# A nanobody against a MarR family regulator

The target, a DNA-binding MarR family transcriptional regulator from Microbacterium: MSTPLQQEIGRTERVLDALLTERVLEGGPFGSVTEWVAANILAIASLTTTDLQGALAVRAGDLDVTLERMSNAGLVMIDGDRVTLSASGLSALQAGRIKTSHVASRITQAITSADREATVRTLSAVRDIASRFRESGIPAK

The starting nanobody: QVQLQESGGGLVQAGGSLRLSCAVSGIVVSVHFMYWYRQAPGKQRELVAIIADNGFTLYADSAKGRFTISRDNTKNTVYLQMDNLKPEDTAVYYCNADDGFGQYWGQGTQVTVSS

Modelled complex:
Amino acid sequence: MSTPLQQEIGRTERVLDALLTERVLEGGPFGSVTEWVAANILAIASLTTTDLQGALAVRAGDLDVTLERMSNAGLVMIDGDRVTLSASGLSALQAGRIKTSHVASRITQAITSADREATVRTLSAVRDIASRFRESGIPAK
Amino acid sequence: QVQLQESGGGLVQAGGSLRLSCAVSGIVVSVHFMYWYRQAPGKQRELVAIIADNGFTLYADSAKGRFTISRDNTKNTVYLQMDNLKPEDTAVYYCNADDGFGQYWGQGTQVTVSS
Repeated sequence: MSTPLQQEIGRTERVLDALLTERVLEGGPFGSVTEWVAANILAIASLTTTDLQGALAVRAGDLDVTLERMSNAGLVMIDGDRVTLSASGLSALQAGRIKTSHVASRITQAITSADREATVRTLSAVRDIASRFRESGIPAK
Repeated sequence: QVQLQESGGGLVQAGGSLRLSCAVSGIVVSVHFMYWYRQAPGKQRELVAIIADNGFTLYADSAKGRFTISRDNTKNTVYLQMDNLKPEDTAVYYCNADDGFGQYWGQGTQVTVSS
């Protein structure tokens, strides 16, 4: 019997999260995967707290706690409701991106274009279906 | 092998409209954000719009009310609909993707708005 697709997605996500935590974030100033993702978003643009919450979506969790920790670590600057990645935050992000870019390159090289495209389509379909159930609820039957 | 190909730029009169397209290929990890930047001659790159995989969108103040970002997951394509164009919108427009591990840039498409 083949392993259910959602189990393979979860297994893969856990390995990637462990890699990120243990080899990219370890010893650096970001305290969690949520902080890493937030920094990546903030490198694109300064955002209000509300916009950052929207962009982080399910990862947002306790955003106030996350931002307080990041601010205390000098990774972000908060002015009213606007959050900006600091120079220190950008430098730390760039250092981590050297490592993650190497991983992304190795994954891209190991997999054919056709398999990559099929995988993206499959994952998009799974996200769409799951999102609809989150919005509408799961039928009792 | 990741490729981003923009199209749909060109010359348009002020007040007109253009629709930019960005076809993405070669990405094997989930693309969290896709976005458009623009760069006018002699200026720094400026964010125009962001779309996340959950449908969240964000617009620069200069684009709000005039530009609309959207994505077609079946074609792995991102669009930027630009309405009521102004000469100050003249720039090279770049499509970008961020998959949490790396950032990818397209080659750009020229948009020229004449008065």

The site was largely helical. The nanobody's CDR1, CDR2 and framework gathered around target Ile41, Ile44 and Ala55, with CDR1 also reaching Arg116 and Arg127. CDR3 met target Arg97 and a patch formed by Leu16, Thr100 and Val103.

Numbering is sequential along each chain. Mutated residues are always the nanobody's, and their contact partners the target's. All structures and binding effects were computed rather than measured, and may be mistaken.

## Round 1

Aspartate 98, which formed a salt bridge with target Arg97, was mutated to phenylalanine. Predicted affinity was higher, and the variant became the incumbent, the best design so far. The ring lay against target Val37 and Asn40, while nanobody Gly100 gained a backbone hydrogen bond to Trp36. Burying nonpolar surface probably outweighed the lost charge pair.

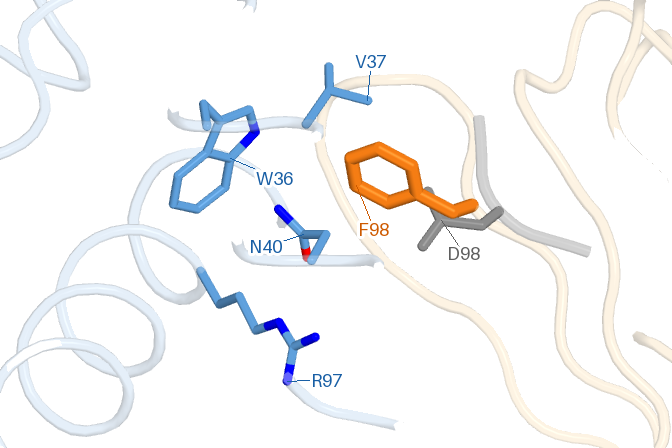
Aspartate 98 (gray) to phenylalanine (orange), with target Trp36, Val37, Asn40 and Arg97 in blue. Here and below, any dashes link polar atoms that lie close in one sampled model; the description keeps to bonds found in a majority of the models.

## Round 2

The mutations were valine 28 to isoleucine, alanine 52 to proline, phenylalanine 101 to serine and glycine 102 to glutamine. Phe101 had nestled among target Leu16, Leu19, Leu20 and Val103. The variant ranked far worse and could not be placed reliably. Small, polar serine probably left that hydrophobic pocket unfilled.

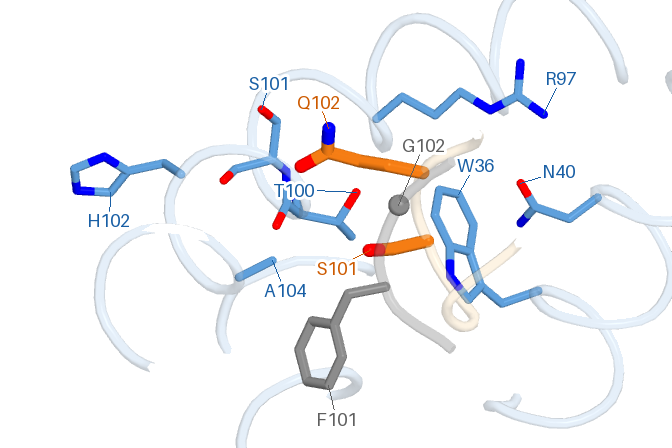
Phenylalanine 101 to serine and glycine 102 to glutamine, overlaid on the earlier pose near target Thr100 and Ser101.

## Round 3

This round changed isoleucine 27 to leucine, serine 30 to threonine, phenylalanine 56 to leucine and phenylalanine 98 to isoleucine. Phe56 had covered target Asp51, Gly54 and Ala55. The predicted effect was strongly negative, with no dependable binding geometry. Losing two flat rings together may have removed too much packing surface.

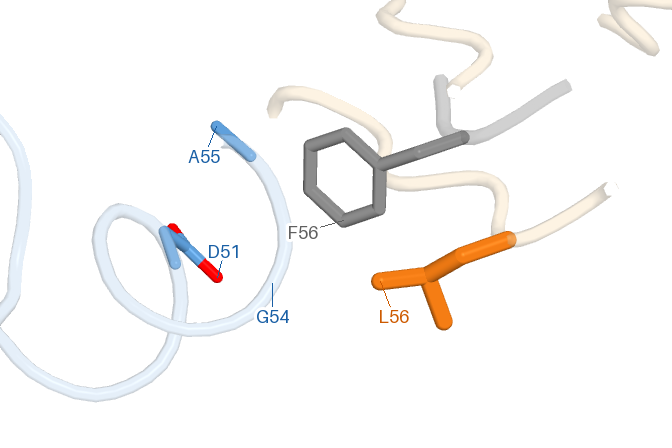
Phenylalanine 56 to leucine, beside target Asp51, Gly54 and Ala55.

## Round 4

Alanine 52 to leucine accompanied phenylalanine 98 to valine. The alanine had grazed target Ala55, and the ring had met Val37 and Asn40. The pair scored far below the incumbent, its placement uncertain. Leucine may have been too bulky, or valine too short.

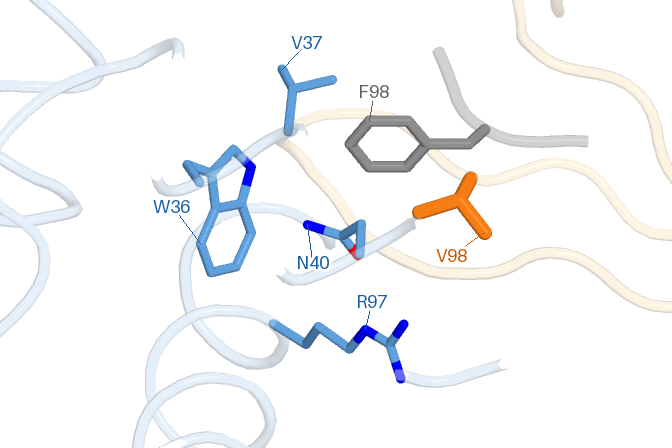
Phenylalanine 98 to valine, overlaid on the earlier pose near target Val37 and Asn40.

## Round 5

Glycine 100 to proline came with phenylalanine 101 to tryptophan. The glycine backbone had bonded to target Trp36, and the phenylalanine had occupied the leucine-lined pocket. Predicted affinity was much higher, and both mutations were carried forward.

In a shifted pose, Pro100 kept the hydrogen bond and Trp101 extended to target Val24. The larger ring plausibly filled the pocket better while proline stiffened the loop, but their contributions were not separated.

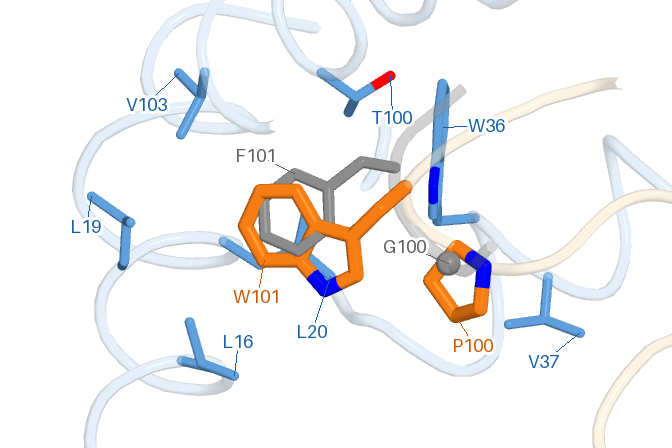
Glycine 100 to proline and phenylalanine 101 to tryptophan, with target Leu16, Leu19, Leu20 and Trp36.

## Round 6

The mutations were valine 31 to glutamine, tyrosine 35 to valine, phenylalanine 56 to valine and tryptophan 101 to tyrosine. The old residues had touched target Arg127, Ile44, the Gly54 region and the pocket, respectively. The variant ranked far worse. Val56 reached only Gly54, and Tyr101 lost Val24 while hydrogen-bonding to the backbone of Leu16 and Leu20. Those bonds apparently did not repay the lost packing.

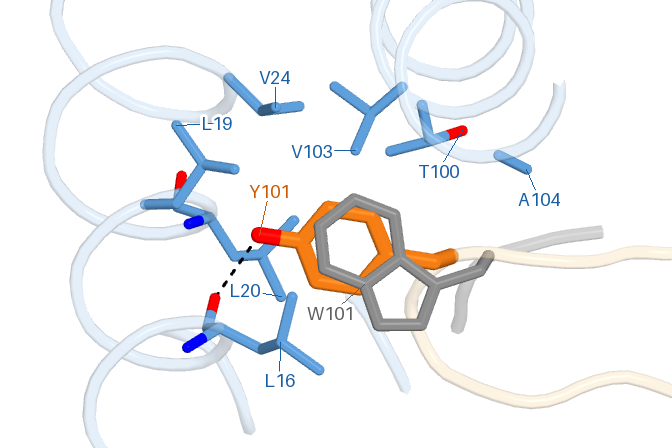
Tryptophan 101 to tyrosine, among target Leu16, Leu20 and Val24.

## Round 7

Serine 30 to alanine joined tyrosine 35 to phenylalanine, phenylalanine 56 to isoleucine and phenylalanine 98 to tyrosine. Phe98 had rested on target Asn40, Ile41 and Ile44. Predicted affinity was much lower. The nanobody moved, and Tyr98 hydrogen-bonded to Asn40 but left both isoleucines, perhaps a poor exchange. Ile56 retained only Gly54.

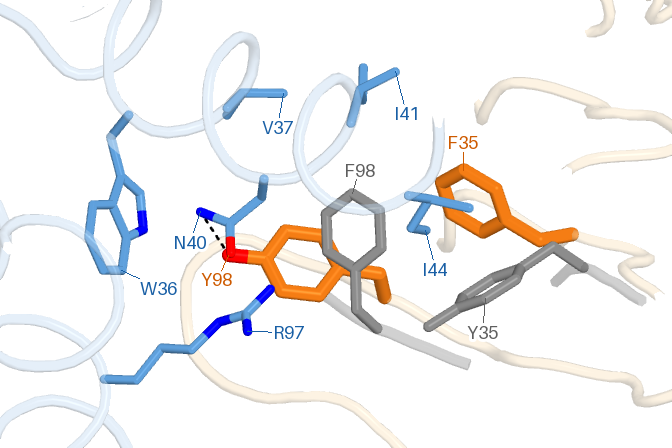
Phenylalanine 98 to tyrosine and tyrosine 35 to phenylalanine, with target Asn40, Ile41 and Ile44.

## Round 8

This round changed serine 30 to arginine, phenylalanine 33 to threonine, isoleucine 50 to threonine and leucine 58 to arginine. Phe33, Ile50 and Leu58 had covered a surface including target Ile41, Ile44 and Leu47. The predicted effect was strongly negative. In an altered pose, their replacements only skimmed the target. A new salt bridge from Arg30 to target Glu135 seemingly could not offset the lost hydrophobic contact.

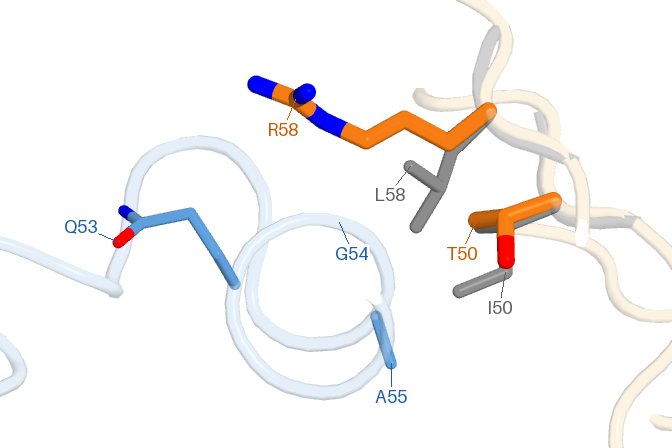
Leucine 58 to arginine and isoleucine 50 to threonine near target Gln53, Gly54 and Ala55, with the old nanobody overlaid on the new pose.

## Round 9

Aspartate 53 to tyrosine was paired with phenylalanine 56 to glutamate. Asp53 had formed a salt bridge with target Arg59, and Phe56 had lain against Asp51. The variant scored far below the incumbent. The pose shifted, Tyr53 traded the bridge for contact with Ala57, and Glu56 sat near Asp51, where like charges probably repelled.

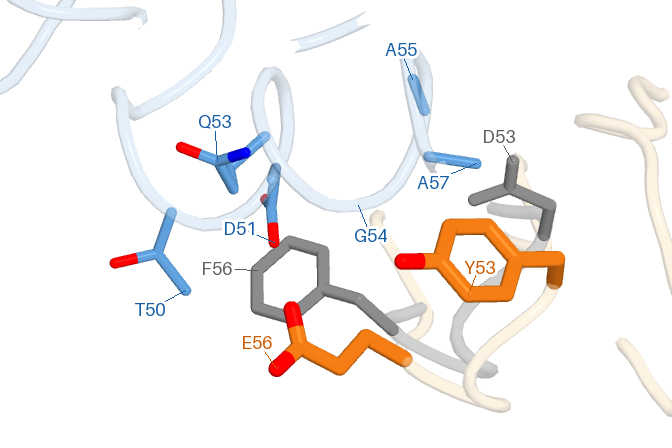
Phenylalanine 56 to glutamate and aspartate 53 to tyrosine near target Asp51 and Ala57, with the old nanobody overlaid on the new pose.

## Round 10

Tyrosine 35 to serine accompanied asparagine 54 to aspartate. Tyr35 had leaned on target Ile44, and Asn54 had hydrogen-bonded to the backbone of target Gly54. The pair ranked worse. Both interactions vanished, a likely cause, although nanobody Tyr37 and Trp105 reached Ile44 as the pose changed.

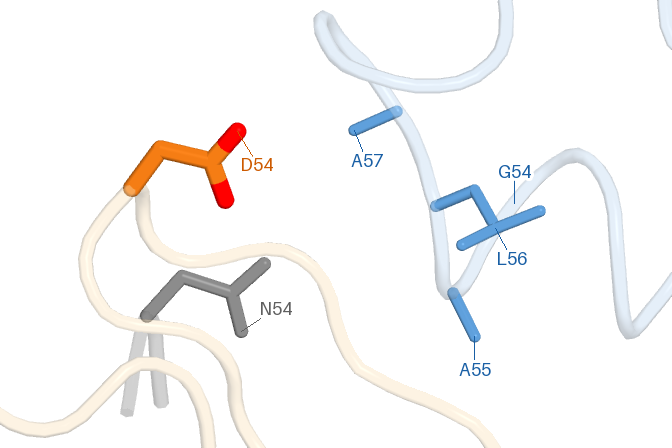
Asparagine 54 to aspartate, beside target Gly54 and Ala57.

## Round 11

The mutations were valine 28 to isoleucine, serine 30 to glycine, valine 31 to leucine and phenylalanine 98 to aspartate. The first three had bordered target Arg127, and Phe98 had touched Ile41 and Ile44. Predicted affinity was far lower, and no convincing complex emerged. As round 1 suggested, aspartate probably suited that nonpolar surface poorly.

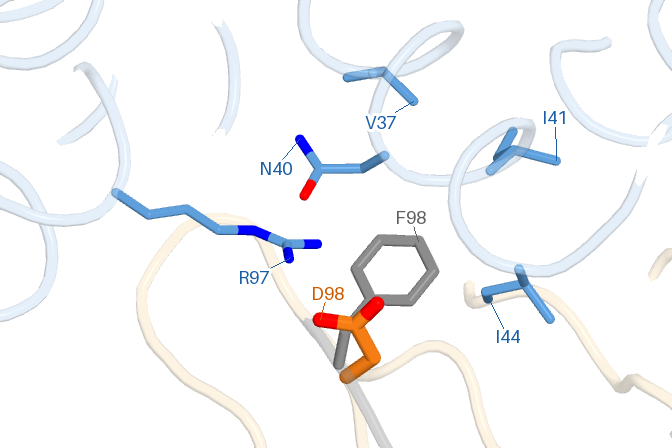
Phenylalanine 98 to aspartate, with target Asn40, Ile41 and Ile44.

## Round 12

Isoleucine 50 to valine came with leucine 58 to proline. Ile50 had touched target Ile44, and Leu58 target Leu47 and Asp51. The variant ranked far worse. The new residues slid to Ala55 and Gly54, while nanobody Phe33 lost Ile41 and Tyr35 lost Ile44. Proline may have distorted its strand, or the shorter side chains let the interface slip.

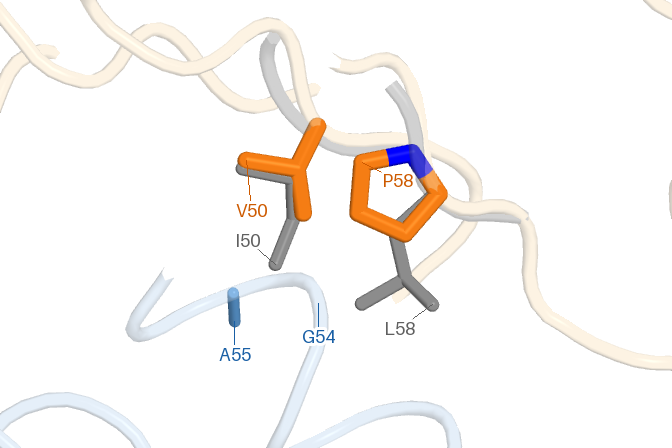
Leucine 58 to proline and isoleucine 50 to valine near target Gly54 and Ala55, with the old nanobody overlaid on the new pose.

## Round 13

Tyrosine 35 to leucine and phenylalanine 98 to histidine replaced two neighbors of target Ile44. The predicted effect was negative. Both still reached Ile44, but His98 lost Asn40 and Ile41, perhaps because its smaller, more polar ring was harder to bury.

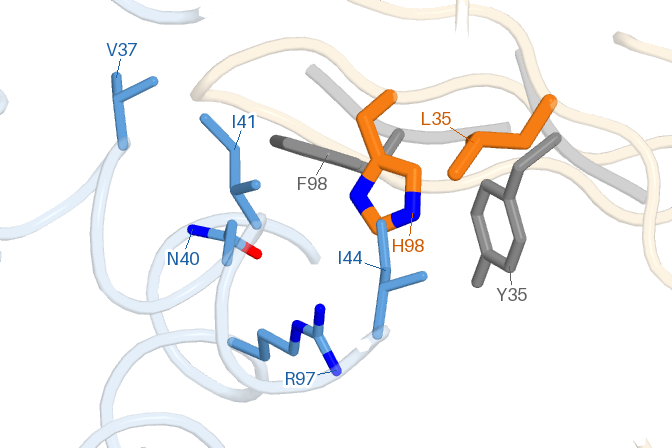
Phenylalanine 98 to histidine and tyrosine 35 to leucine, with target Asn40, Ile41 and Ile44.

## Round 14

This round changed alanine 52 to leucine, phenylalanine 56 to arginine, phenylalanine 98 to valine and tryptophan 101 to alanine. Their contacts had spanned target Ala55, Ile41 and the pocket. The variant scored far below the incumbent and had no reliable pose, plausibly because three aromatic anchors went at once.

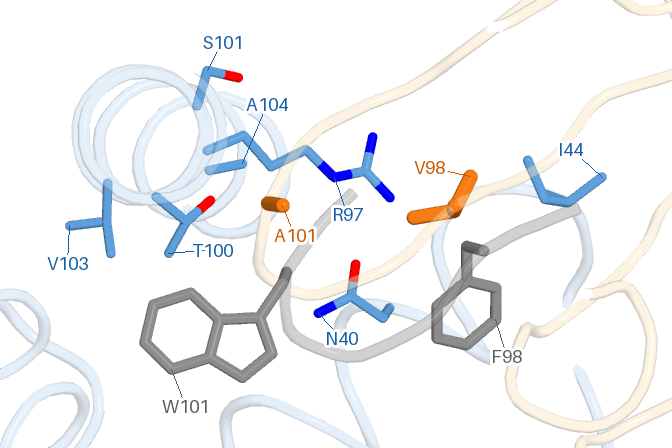
Tryptophan 101 to alanine and phenylalanine 98 to valine, with target Asn40, Ile44, Thr100 and Val103.

## Round 15

Phenylalanine 33 to methionine joined phenylalanine 56 to leucine, leucine 58 to alanine and tryptophan 101 to proline. The originals had covered target Ile41, Gly54, Leu47 and the pocket, respectively. Predicted affinity was much lower, with the binding mode unresolved. Among several likely costs, proline was too small to replace tryptophan.

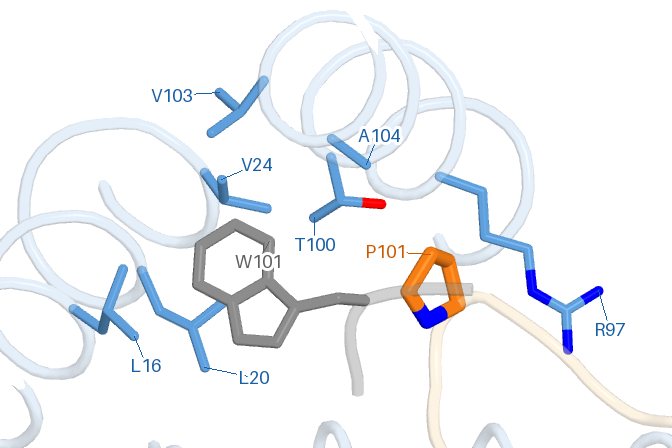
Tryptophan 101 to proline, among target Leu16, Leu20 and Val24.

## Round 16

Tyrosine 35 to tryptophan was paired with phenylalanine 56 to histidine. Tyr35 had touched target Ile44, and Phe56 had spanned Asp51, Gly54 and Ala55. The variant ranked about level, and the incumbent stayed. Trp35 kept Ile44, while His56 met only Gly54. Similar narrowing at position 56 therefore may not, by itself, explain rounds 6 and 7.

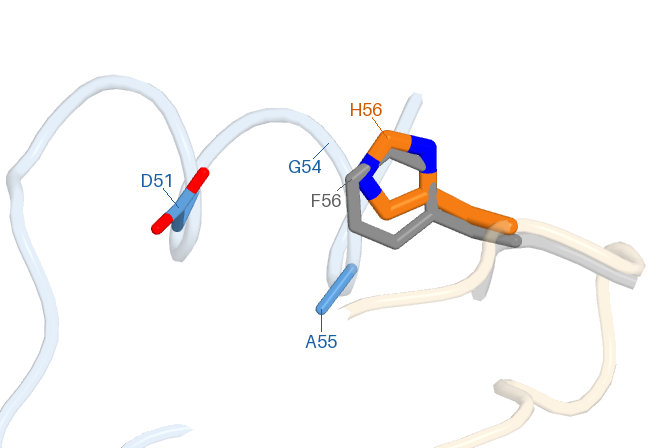
Phenylalanine 56 to histidine, beside target Asp51, Gly54 and Ala55.

## Round 17

The mutations were valine 28 to isoleucine, leucine 58 to isoleucine, phenylalanine 98 to methionine and glycine 102 to threonine. Val28 had grazed target Val120, Leu58 had met Leu47 and Asp51, and Phe98 had covered Asn40, Ile41 and Ile44. Gly102 had lacked a steady partner. The variant scored above the incumbent and replaced it.

Ile28 settled against Val120, Ile58 kept both partners, Met98 held Asn40 and Ile41, and Thr102 brushed Ser101 and Ala104. Nanobody Tyr37 and Trp101 gained hydrogen bonds to Ile44 and Thr100. Several small improvements in fit may have added up, though no mutation was tested alone.

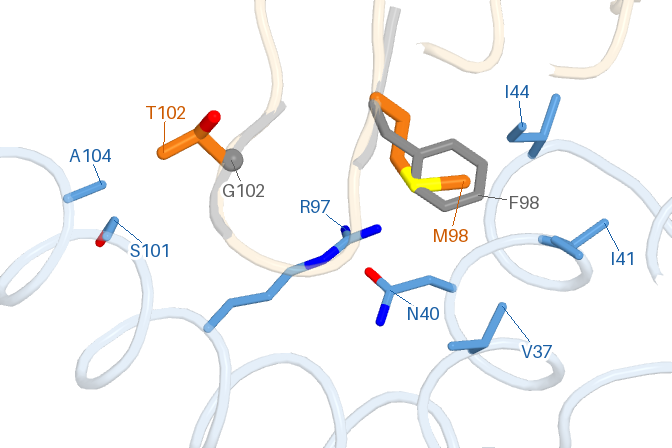
Phenylalanine 98 to methionine and glycine 102 to threonine, with target Asn40, Ile41, Ser101 and Ala104.

## What the target wants

The best design combined the mutations of rounds 1, 5 and 17. It ranked far better than the start, with a confidently predicted interface.

Its sequence: QVQLQESGGGLVQAGGSLRLSCAVSGIIVSVHFMYWYRQAPGKQRELVAIIADNGFTIYADSAKGRFTISRDNTKNTVYLQMDNLKPEDTAVYYCNAMDPWTQYWGQGTQVTVSS

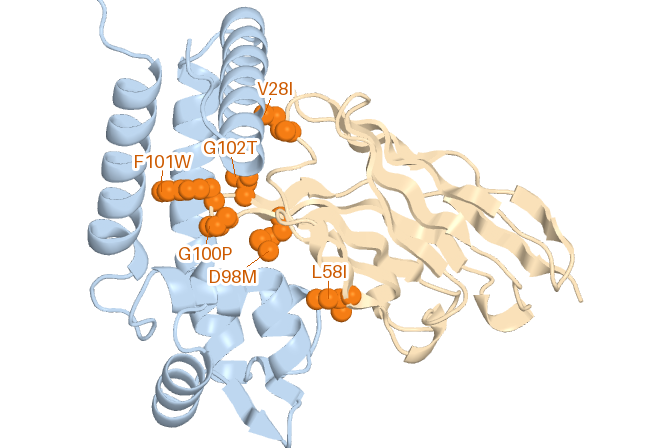
The final complex, with the target pale blue, the nanobody pale orange and the changed side chains as orange spheres.

The predictions favored a large aromatic at nanobody position 101, in the pocket lined by target Leu16, Leu19 and Leu20, with tryptophan following Pro100 faring best. At position 98 they favored phenylalanine or methionine against target Asn40 and Ile41, even at the price of a salt bridge.

Around target Ile44 and Ala55, the better-ranked designs kept rings at nanobody positions 33, 35 and 56, and branched hydrophobic side chains at 50 and 58. Nanobody Asp53 and Asn54 supplied polar contacts alongside. Judging mostly from combined mutations, the changes to avoid were small residues at 101, polar or beta-branched ones at 98, shorter or polar ones at 33, 50 and 58, and a negative charge facing target Asp51.